The surface covered by this nanobody, on a cytochrome c domain-containing protein, is made of strands and neighboring loops, with acidic side chains lying among small hydrophobic patches. Every structure and every statement about binding here comes from computation, with no experiment behind it.

Target sequence: MLLPLAHEKTELIEVVRITDPMRHLSAEDLVGDDVAIWEPTQANQVLTLIKDLPGSELHRCFIPGWGIRAHSATDLLFQVAFCSRCHGARLRGPSVPAAQMGIHSFDPDSPPARELLERFRGSQSG

Starting nanobody: QVQLQESGGGLVQAGGSLRLSCTASGRTSSILSVGWFRQAPGKDREFVAAILIAGGSTDNAGSVKGRFTISRDNAKNTVYLQMNSLKPEDTAVYYCAARLLGSGSVIKDPNYWGQGTQVTVSS

Structure prediction before any mutation:
């Protein structure tokens, strides 16, 4: 999955367990519980997993369960909402070029997607 | 709700130093970052420095790089701005500001502002 160039400025990731997935149809912010913060080492590993996500065919749904907000020291850069059931990830944010905004396909059964899901689930123990 | 209180401003000669403090109260566990801004008479408010409360990553405006250092003491809910090698052009009202977790705020539109503290640098 192609990330915006600004992802290289990421110093922190907020992890959100999405509790109101229908809000994302209206282009609202991520709505859910902030369950963890990933500092630069973990944040960079996760960004690498996201970049390594292979494409797939989009389904006609979008019911995301997990999301992230990526921050520099000063700004919100971008956010991603993941729907494994729908094979879709919605990329948005002030540092995202218009051509990159929207829902991108990914294969939820791929090794990087499985590891990403494990990291999301592991953040709840926290 | 978060309240921010600045302190440590005053009058100093050029080349001198001051340390500003920004103490937070209220729901301080929700604070993502604290930033310092300044506004000189007749000018727009400008960014000075910011720190992420988690992890401690910082960023400084180019005009103060190498002279100002932002730091934190999370146990005291306080962020500091150490200002060294002060110049008359650093004269301004200095404000601290907080961005909250989950708010989607940006640096130029933080969630909370302090009241400001005057820094005056005489030549």
């Amino acid at each position: 999955m192609l990330l915006p160039l600004a992802h290289e400025k990421t110093e922190l990731i907020e992890v959100v367990r999405i509790t109101d997935p229908m809000r994302h149809l209206s282009a609202e912010d991520l709505v859910g519980d902030d369950v963890a913060i990933w500092e630069p080492t973990q944040a960079n590993q996760v960004l690498t997993l996201i970049k390594d996500l292979p494409g797939s065919e989009l389904h006609r749904c979008f019911i995301p369960g997990w999301g992230i907000r990526a921050h520099s020291a000063t700004d919100l850069l971008f956010q991603v909402a993941f729907c494994s059931r729908c094979h879709g990830a919605r990329l948005r944010g002030p540092s995202v070029p218009a051509a990159q905004m929207g829902i991108h396909s990914f294969d939820p059964d791929s090794p990087p997607a499985r590891e990403l899901l494990e990291r999301f689930r592991g953040s709840q123990s926290g | 709700q978060v309240q921010l209180q600045e302190s440590g401003g005053g009058l100093v000669q050029a080349g001198g130093s001051l340390r500003l403090s920004c103490t937070a109260s209220g729901r301080t566990s929700s604070i993502l970052s604290v930033g310092w801004f300044r506004q000189a008479p007749g000018k727009d408010r400008e960014f000075v420095a910011a720190i992420l409360i988690a992890g401690g990553s910082t960023d400084n405006a180019g005009s103060v790089k190498g002279r100002f250092t932002i730091s934190r003491d999370n146990a005291k809910n306080t962020v500091y701005l150490q200002m060294n090698s002060l110049k008359p052009e650093d004269t301004a009202v200095y404000y601290c500001a907080a961005r909250l977790l989950g708010s989607g705020s940006v640096i130029k539109d933080p969630n909370y502002w302090g009241q400001g503290t005057q820094v005056t640098v005489s030549s």

Residues are numbered sequentially along each chain, without an antibody numbering scheme. The target's strands present E11, L12, E14, I37 and H71, and a loop presents A73, T74 and D75. The binder meets them with L32 in CDR1; L52, A54, S57 and D59 in CDR2; R99, L101, G102 and I107 in CDR3; and framework residue F47.

Each round mutates the template, meaning the best binder so far, and is judged against it.

## Round 1: S57A

S57A is expected to enhance affinity. In CDR2, S57 both packs against target E11 and hydrogen-bonds to it, whereas alanine keeps only the packing. The bond appears dispensable, perhaps because water satisfies these polar groups just as well. A57 enters the template.

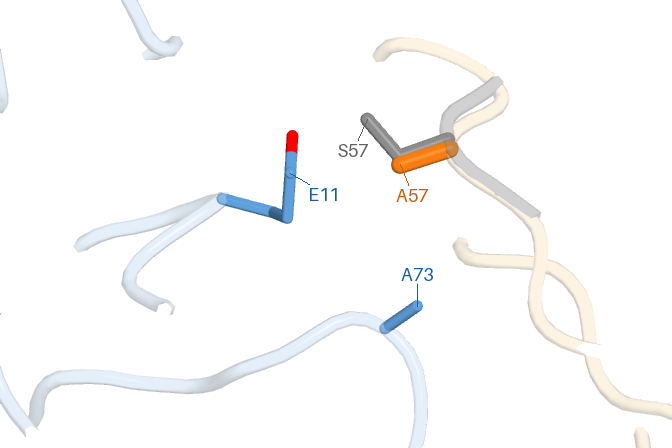
S57A beside target E11 and A73, with the old side chain in gray, the new one in orange and target residues in blue. Here and below, any dashes link polar atoms that lie close in one sampled model; the text follows the consensus of the predictions, so the two can differ.

## Round 2: L32Q

L32Q is expected to reduce affinity sharply. The CDR1 leucine rests on target L12 and H71, and with glutamine the binder can no longer be placed reliably. A polar amide is probably a poor substitute for hydrocarbon against these strand residues. The template keeps L32.

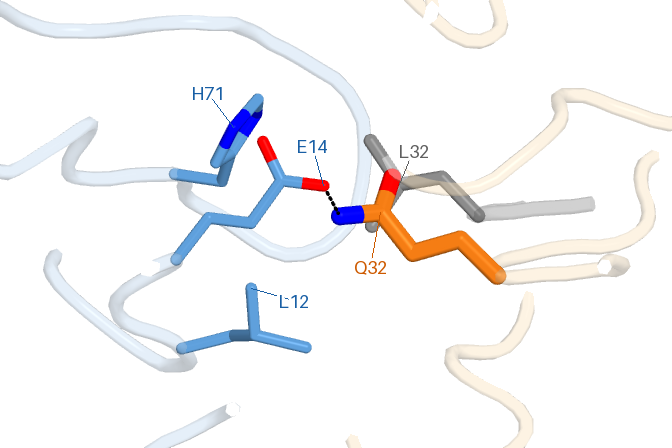
L32Q with target L12, E14 and H71.

## Round 3: G55L/N111D

Together, G55L/N111D are expected to enhance affinity. Binder G55 only grazes target E39, but leucine packs against both L12 and E39. Position 111 in CDR3 has no lasting target contact before or after.

Elsewhere, binder A50 gains packing with target T74 and binder V106 with target L76, while the binder's G102 backbone gains a hydrogen bond to target R69. Binder L52 loses its contact with target E11. The added hydrophobic surface at 55 is a plausible cause of the gain, although this round cannot separate the mutations. Both are carried forward.

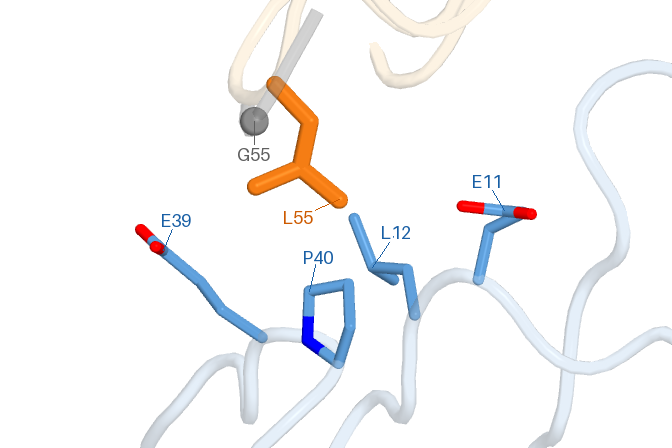
G55L with target E11, L12, E39 and P40.

## Round 4: L101V

A large reduction in affinity is expected from L101V. In CDR3, L101 lies against target E14 and I37, and the valine variant has no dependable binding arrangement. Valine is also hydrophobic, but it is shorter and branches nearer the backbone, so it may fail to reach this surface. L101 stays.

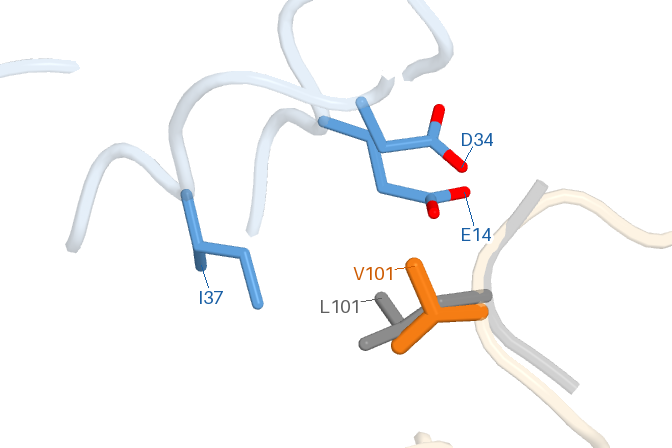
L101V with target E14, D34 and I37.

## Round 5: A54S/L101V

A54S/L101V is expected to reduce affinity greatly. Binder A54 has no persistent target contact in the current template, while L101 packs against target E14 and I37. The mutant's placement is uncertain. Since L101V alone has a similar effect, serine evidently offers no rescue, but its own effect is unknown. Neither mutation is kept.

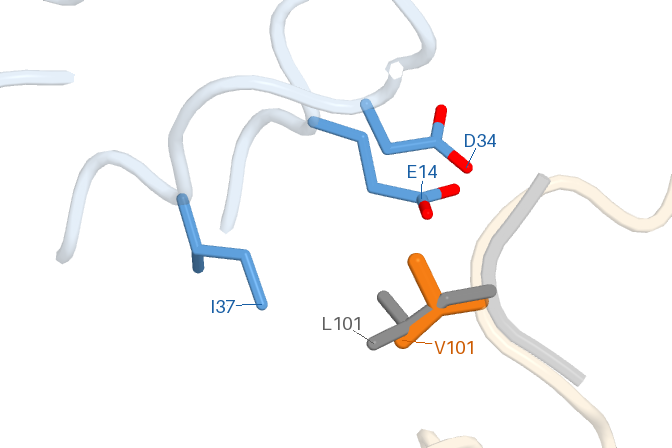
The L101V mutation of this pair, with target E14, D34 and I37.

## Round 6: L52F

With L52F, affinity is expected to fall steeply. The CDR2 leucine touches target L12 on a strand and A73 on a loop, and no trustworthy complex emerges once it is replaced. The space between them may be too tight for a rigid aromatic ring. The template retains L52.

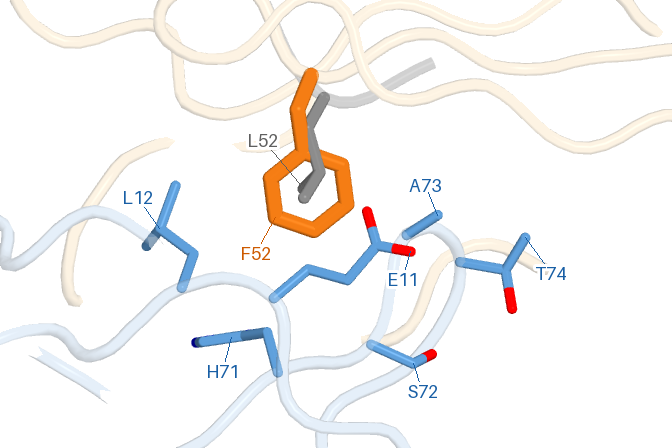
L52F with target E11, L12, H71, S72, A73 and T74.

## Round 7: S105G

S105G is expected to reduce affinity severely. Binder S105 merely brushes target L76, yet the glycine variant cannot be positioned with confidence. The contacts do not explain so large an effect. One possibility is that glycine makes CDR3 too flexible to hold its binding shape. S105 remains.

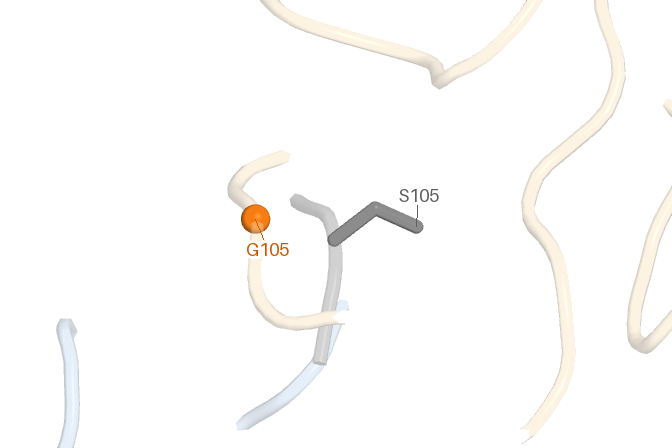
S105G, with no target residue near enough to be drawn.

## Round 8: L32I

For L32I, the expectation is much lower affinity. Binder L32 packs against target L12 and H71, whereas its isomer leaves the binding geometry unresolved. Polarity cannot explain both this result and L32Q, which suggests that the site depends on leucine's particular shape. The template is unchanged.

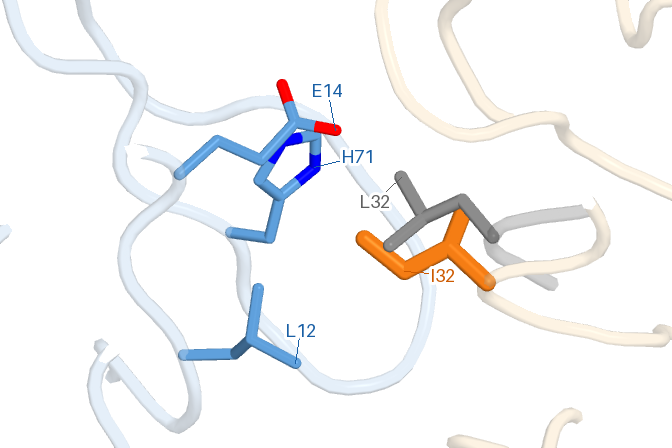
L32I with target L12, E14 and H71.

## Round 9: L55F

L55F is expected to enhance affinity. Phenylalanine preserves leucine's contacts with target L12 and E39 and extends to I37 and W38. Binder L52 also regains its packing against target E11. The broad ring seems to cover this partly hydrophobic patch more fully than leucine can. F55 joins the template.

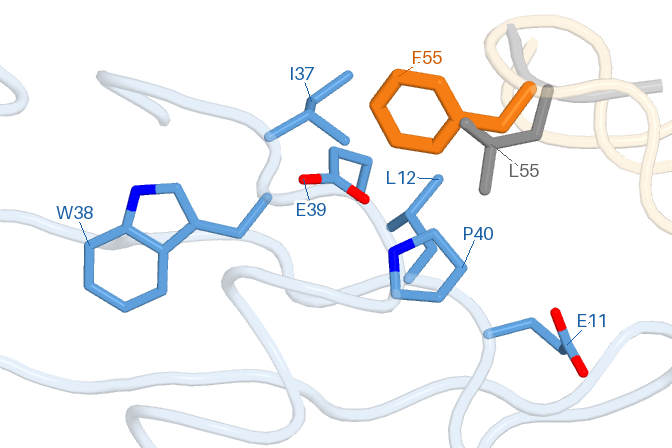
L55F with target E11, L12, I37, W38, E39 and P40.

## Round 10: G102D/S105T

The pair G102D/S105T is expected to reduce affinity strongly. In the current template, the G102 backbone hydrogen-bonds to target E14 and D34, and binder S105 lightly touches target L76. The mutant yields no reliable complex. Aspartate may be repelled by the two acidic residues, though threonine could also disturb CDR3. Both mutations are dropped.

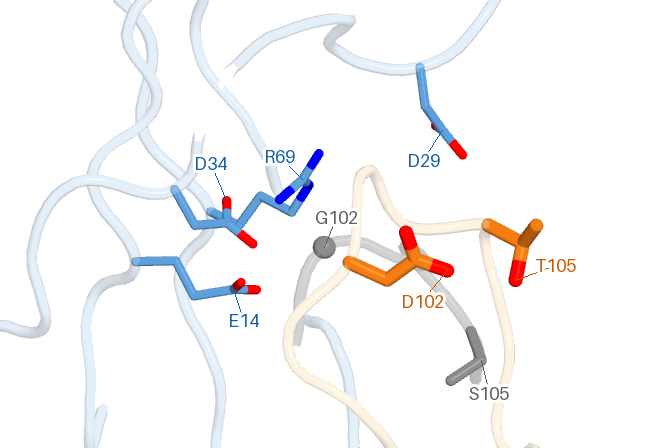
G102D/S105T with target E14, D29, D34 and R69.

## Round 11: G102K/S103Q

Affinity is expected to drop substantially with G102K/S103Q. Binder K102 keeps the backbone hydrogen bond to target E14, but the bond to D34 gives way to packing. Binder S103 skims target D29, whereas Q103 has no stable contact, and binder V106 loses its packing against target L76.

A positive charge near acidic residues is therefore not enough in this pair. Glycine may permit a backbone shape that larger residues disfavor, although no round changes position 102 alone. The template stands.

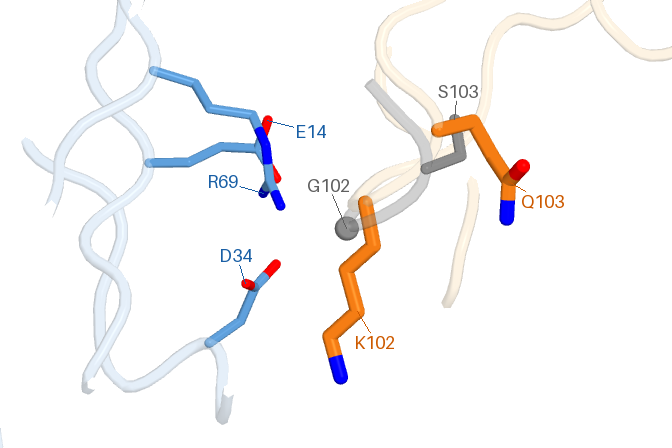
G102K/S103Q with target E14, D34 and R69.

## Round 12: I107V

I107V is expected to leave affinity about the same. Like isoleucine, valine at this CDR3 position packs against target D75 and hydrogen-bonds to it through the binder's backbone. It also touches target T74. The shared beta-branched shape may be enough to hold the backbone in place. With no clear gain, the template keeps I107.

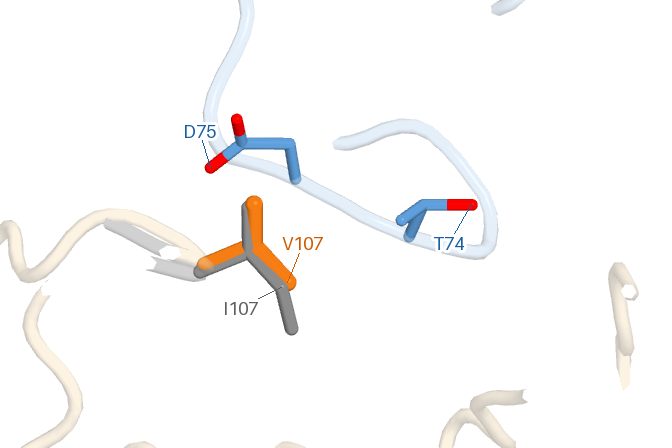
I107V with target T74 and D75.

## Round 13: R99E

R99E is expected to cause a major loss of affinity. From CDR3, R99 hydrogen-bonds to target H71 and the backbone of T74, and packs against D75. With glutamate, no convincing binding mode is found. The shorter, negative side chain cannot donate arginine's hydrogen bonds and probably repels target D75. R99 is retained.

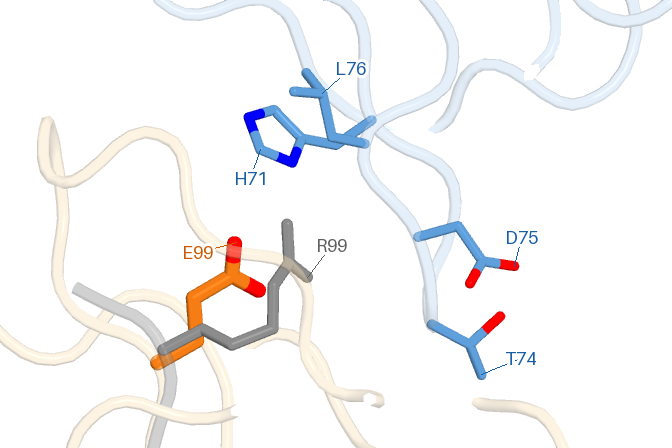
R99E with target H71, T74, D75 and L76.

## Round 14: F55G/I107L

F55G/I107L is expected to reduce affinity. Removing the binder's ring gives up packing against target L12, I37, W38 and E39, leaving a glancing contact with E39, although binder A54 now meets target I37. Binder L107 packs against target T74 but lacks isoleucine's packing and backbone bond with D75. Either loss could contribute, and neither mutation is adopted.

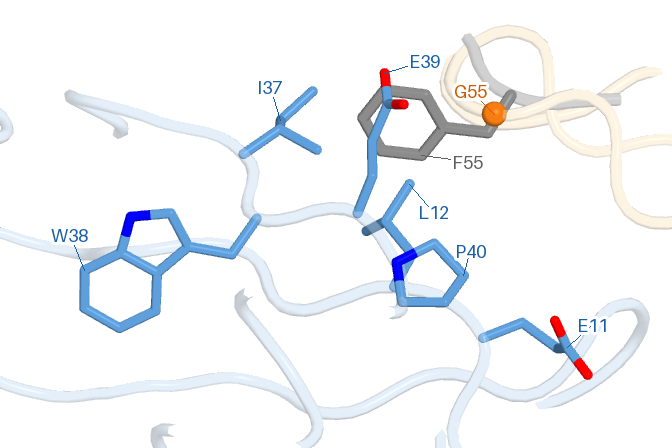
F55G with target E11, L12, I37, W38, E39 and P40.

## Round 15: R99L/L101R

Greatly reduced affinity is expected for R99L/L101R. Binder L99 keeps none of arginine's contacts with target H71, T74 and D75. Binder R101 still packs against target I37 but loses E14, despite their opposite charges.

Binder I107 also trades its bond and packing with target D75 for packing with T74, binder A50 loses target T74, and binder F55 gains target P40. The hold on the target loop seems to loosen, though the blame cannot be divided between the mutations. Both are discarded.

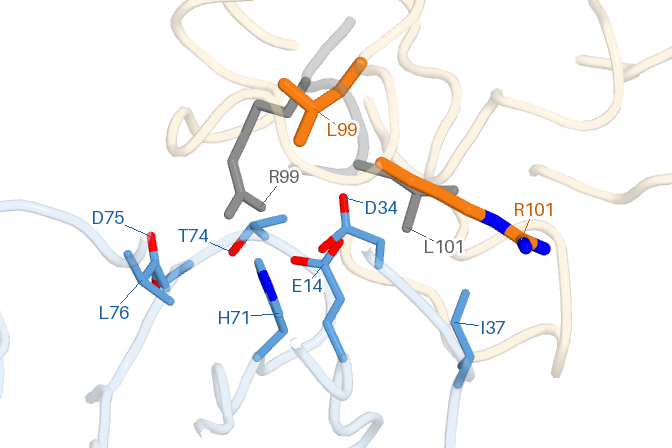
R99L/L101R with target E14, D34, I37, H71, T74, D75 and L76.

## Round 16: F55D/I107Q

F55D/I107Q is expected to reduce affinity by a wide margin. The template's F55 covers target L12, I37, W38 and E39, and its I107 engages target D75. Where the mutant would sit is unclear. Aspartate would bring a negative charge near target E39 while removing the ring, and glutamine may fit poorly at 107. The template stays as it is.

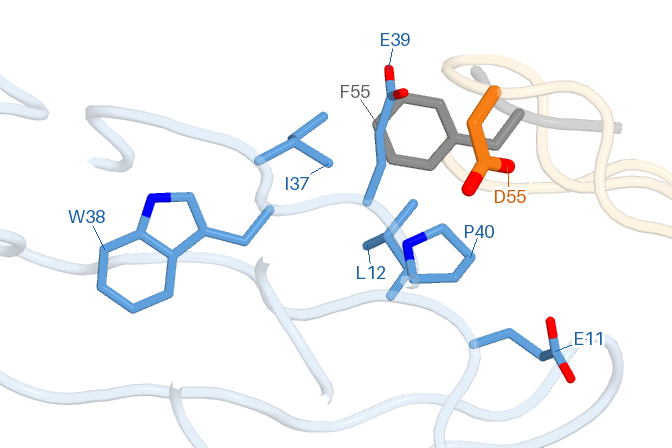
F55D with target E11, L12, I37, W38, E39 and P40.

## The final design and the target's preferences

The best design is the template from round 9, which carries S57A/G55F/N111D relative to the start. Its interface is modelled with confidence, and it is expected to have much higher affinity than the starting nanobody.

Final nanobody: QVQLQESGGGLVQAGGSLRLSCTASGRTSSILSVGWFRQAPGKDREFVAAILIAFGATDNAGSVKGRFTISRDNAKNTVYLQMNSLKPEDTAVYYCAARLLGSGSVIKDPDYWGQGTQVTVSS

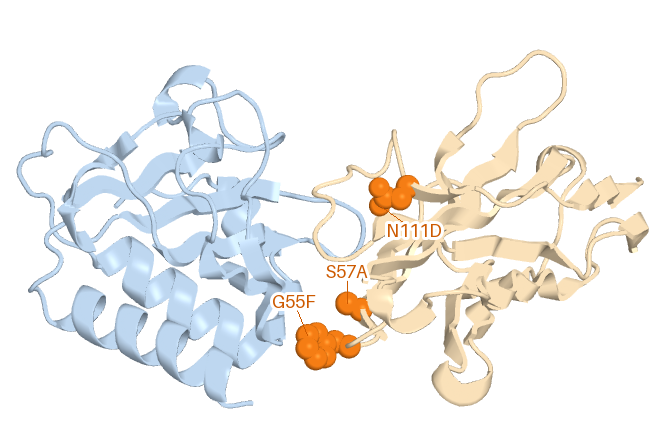
The whole final complex, with the target in pale blue, the binder in pale orange and side chains that differ from the start as orange spheres.

Over the target's strands, the predictions favor hydrophobic side chains of specific shapes: binder L32 against target L12 and H71, binder L52 against target E11, L12 and A73, and binder L101 against target E14 and I37. Binder position 55 has room for more bulk, with phenylalanine preferred over leucine, while alanine is preferred over serine at 57.

Along the target loop, they favor binder R99 for its hydrogen bonds to H71 and T74, and isoleucine or valine at binder 107, whose backbone bonds to target D75. Binder F47, A50 and D59 surround target T74, and binder V106 meets target L76, though these positions are untested. Binder G102 offers its backbone to target E14 and D34. Support for that glycine, and for binder D111, comes only from paired mutations.

In the binder, the predictions argue against beta-branching at 32 or 101, glutamine at 32, phenylalanine at 52, charge reversal at 99 and glycine at 105. With less certainty, they also disfavor aspartate at 55 and either charge at 102. On this surface, a side chain appears to need the right shape as well as suitable chemistry.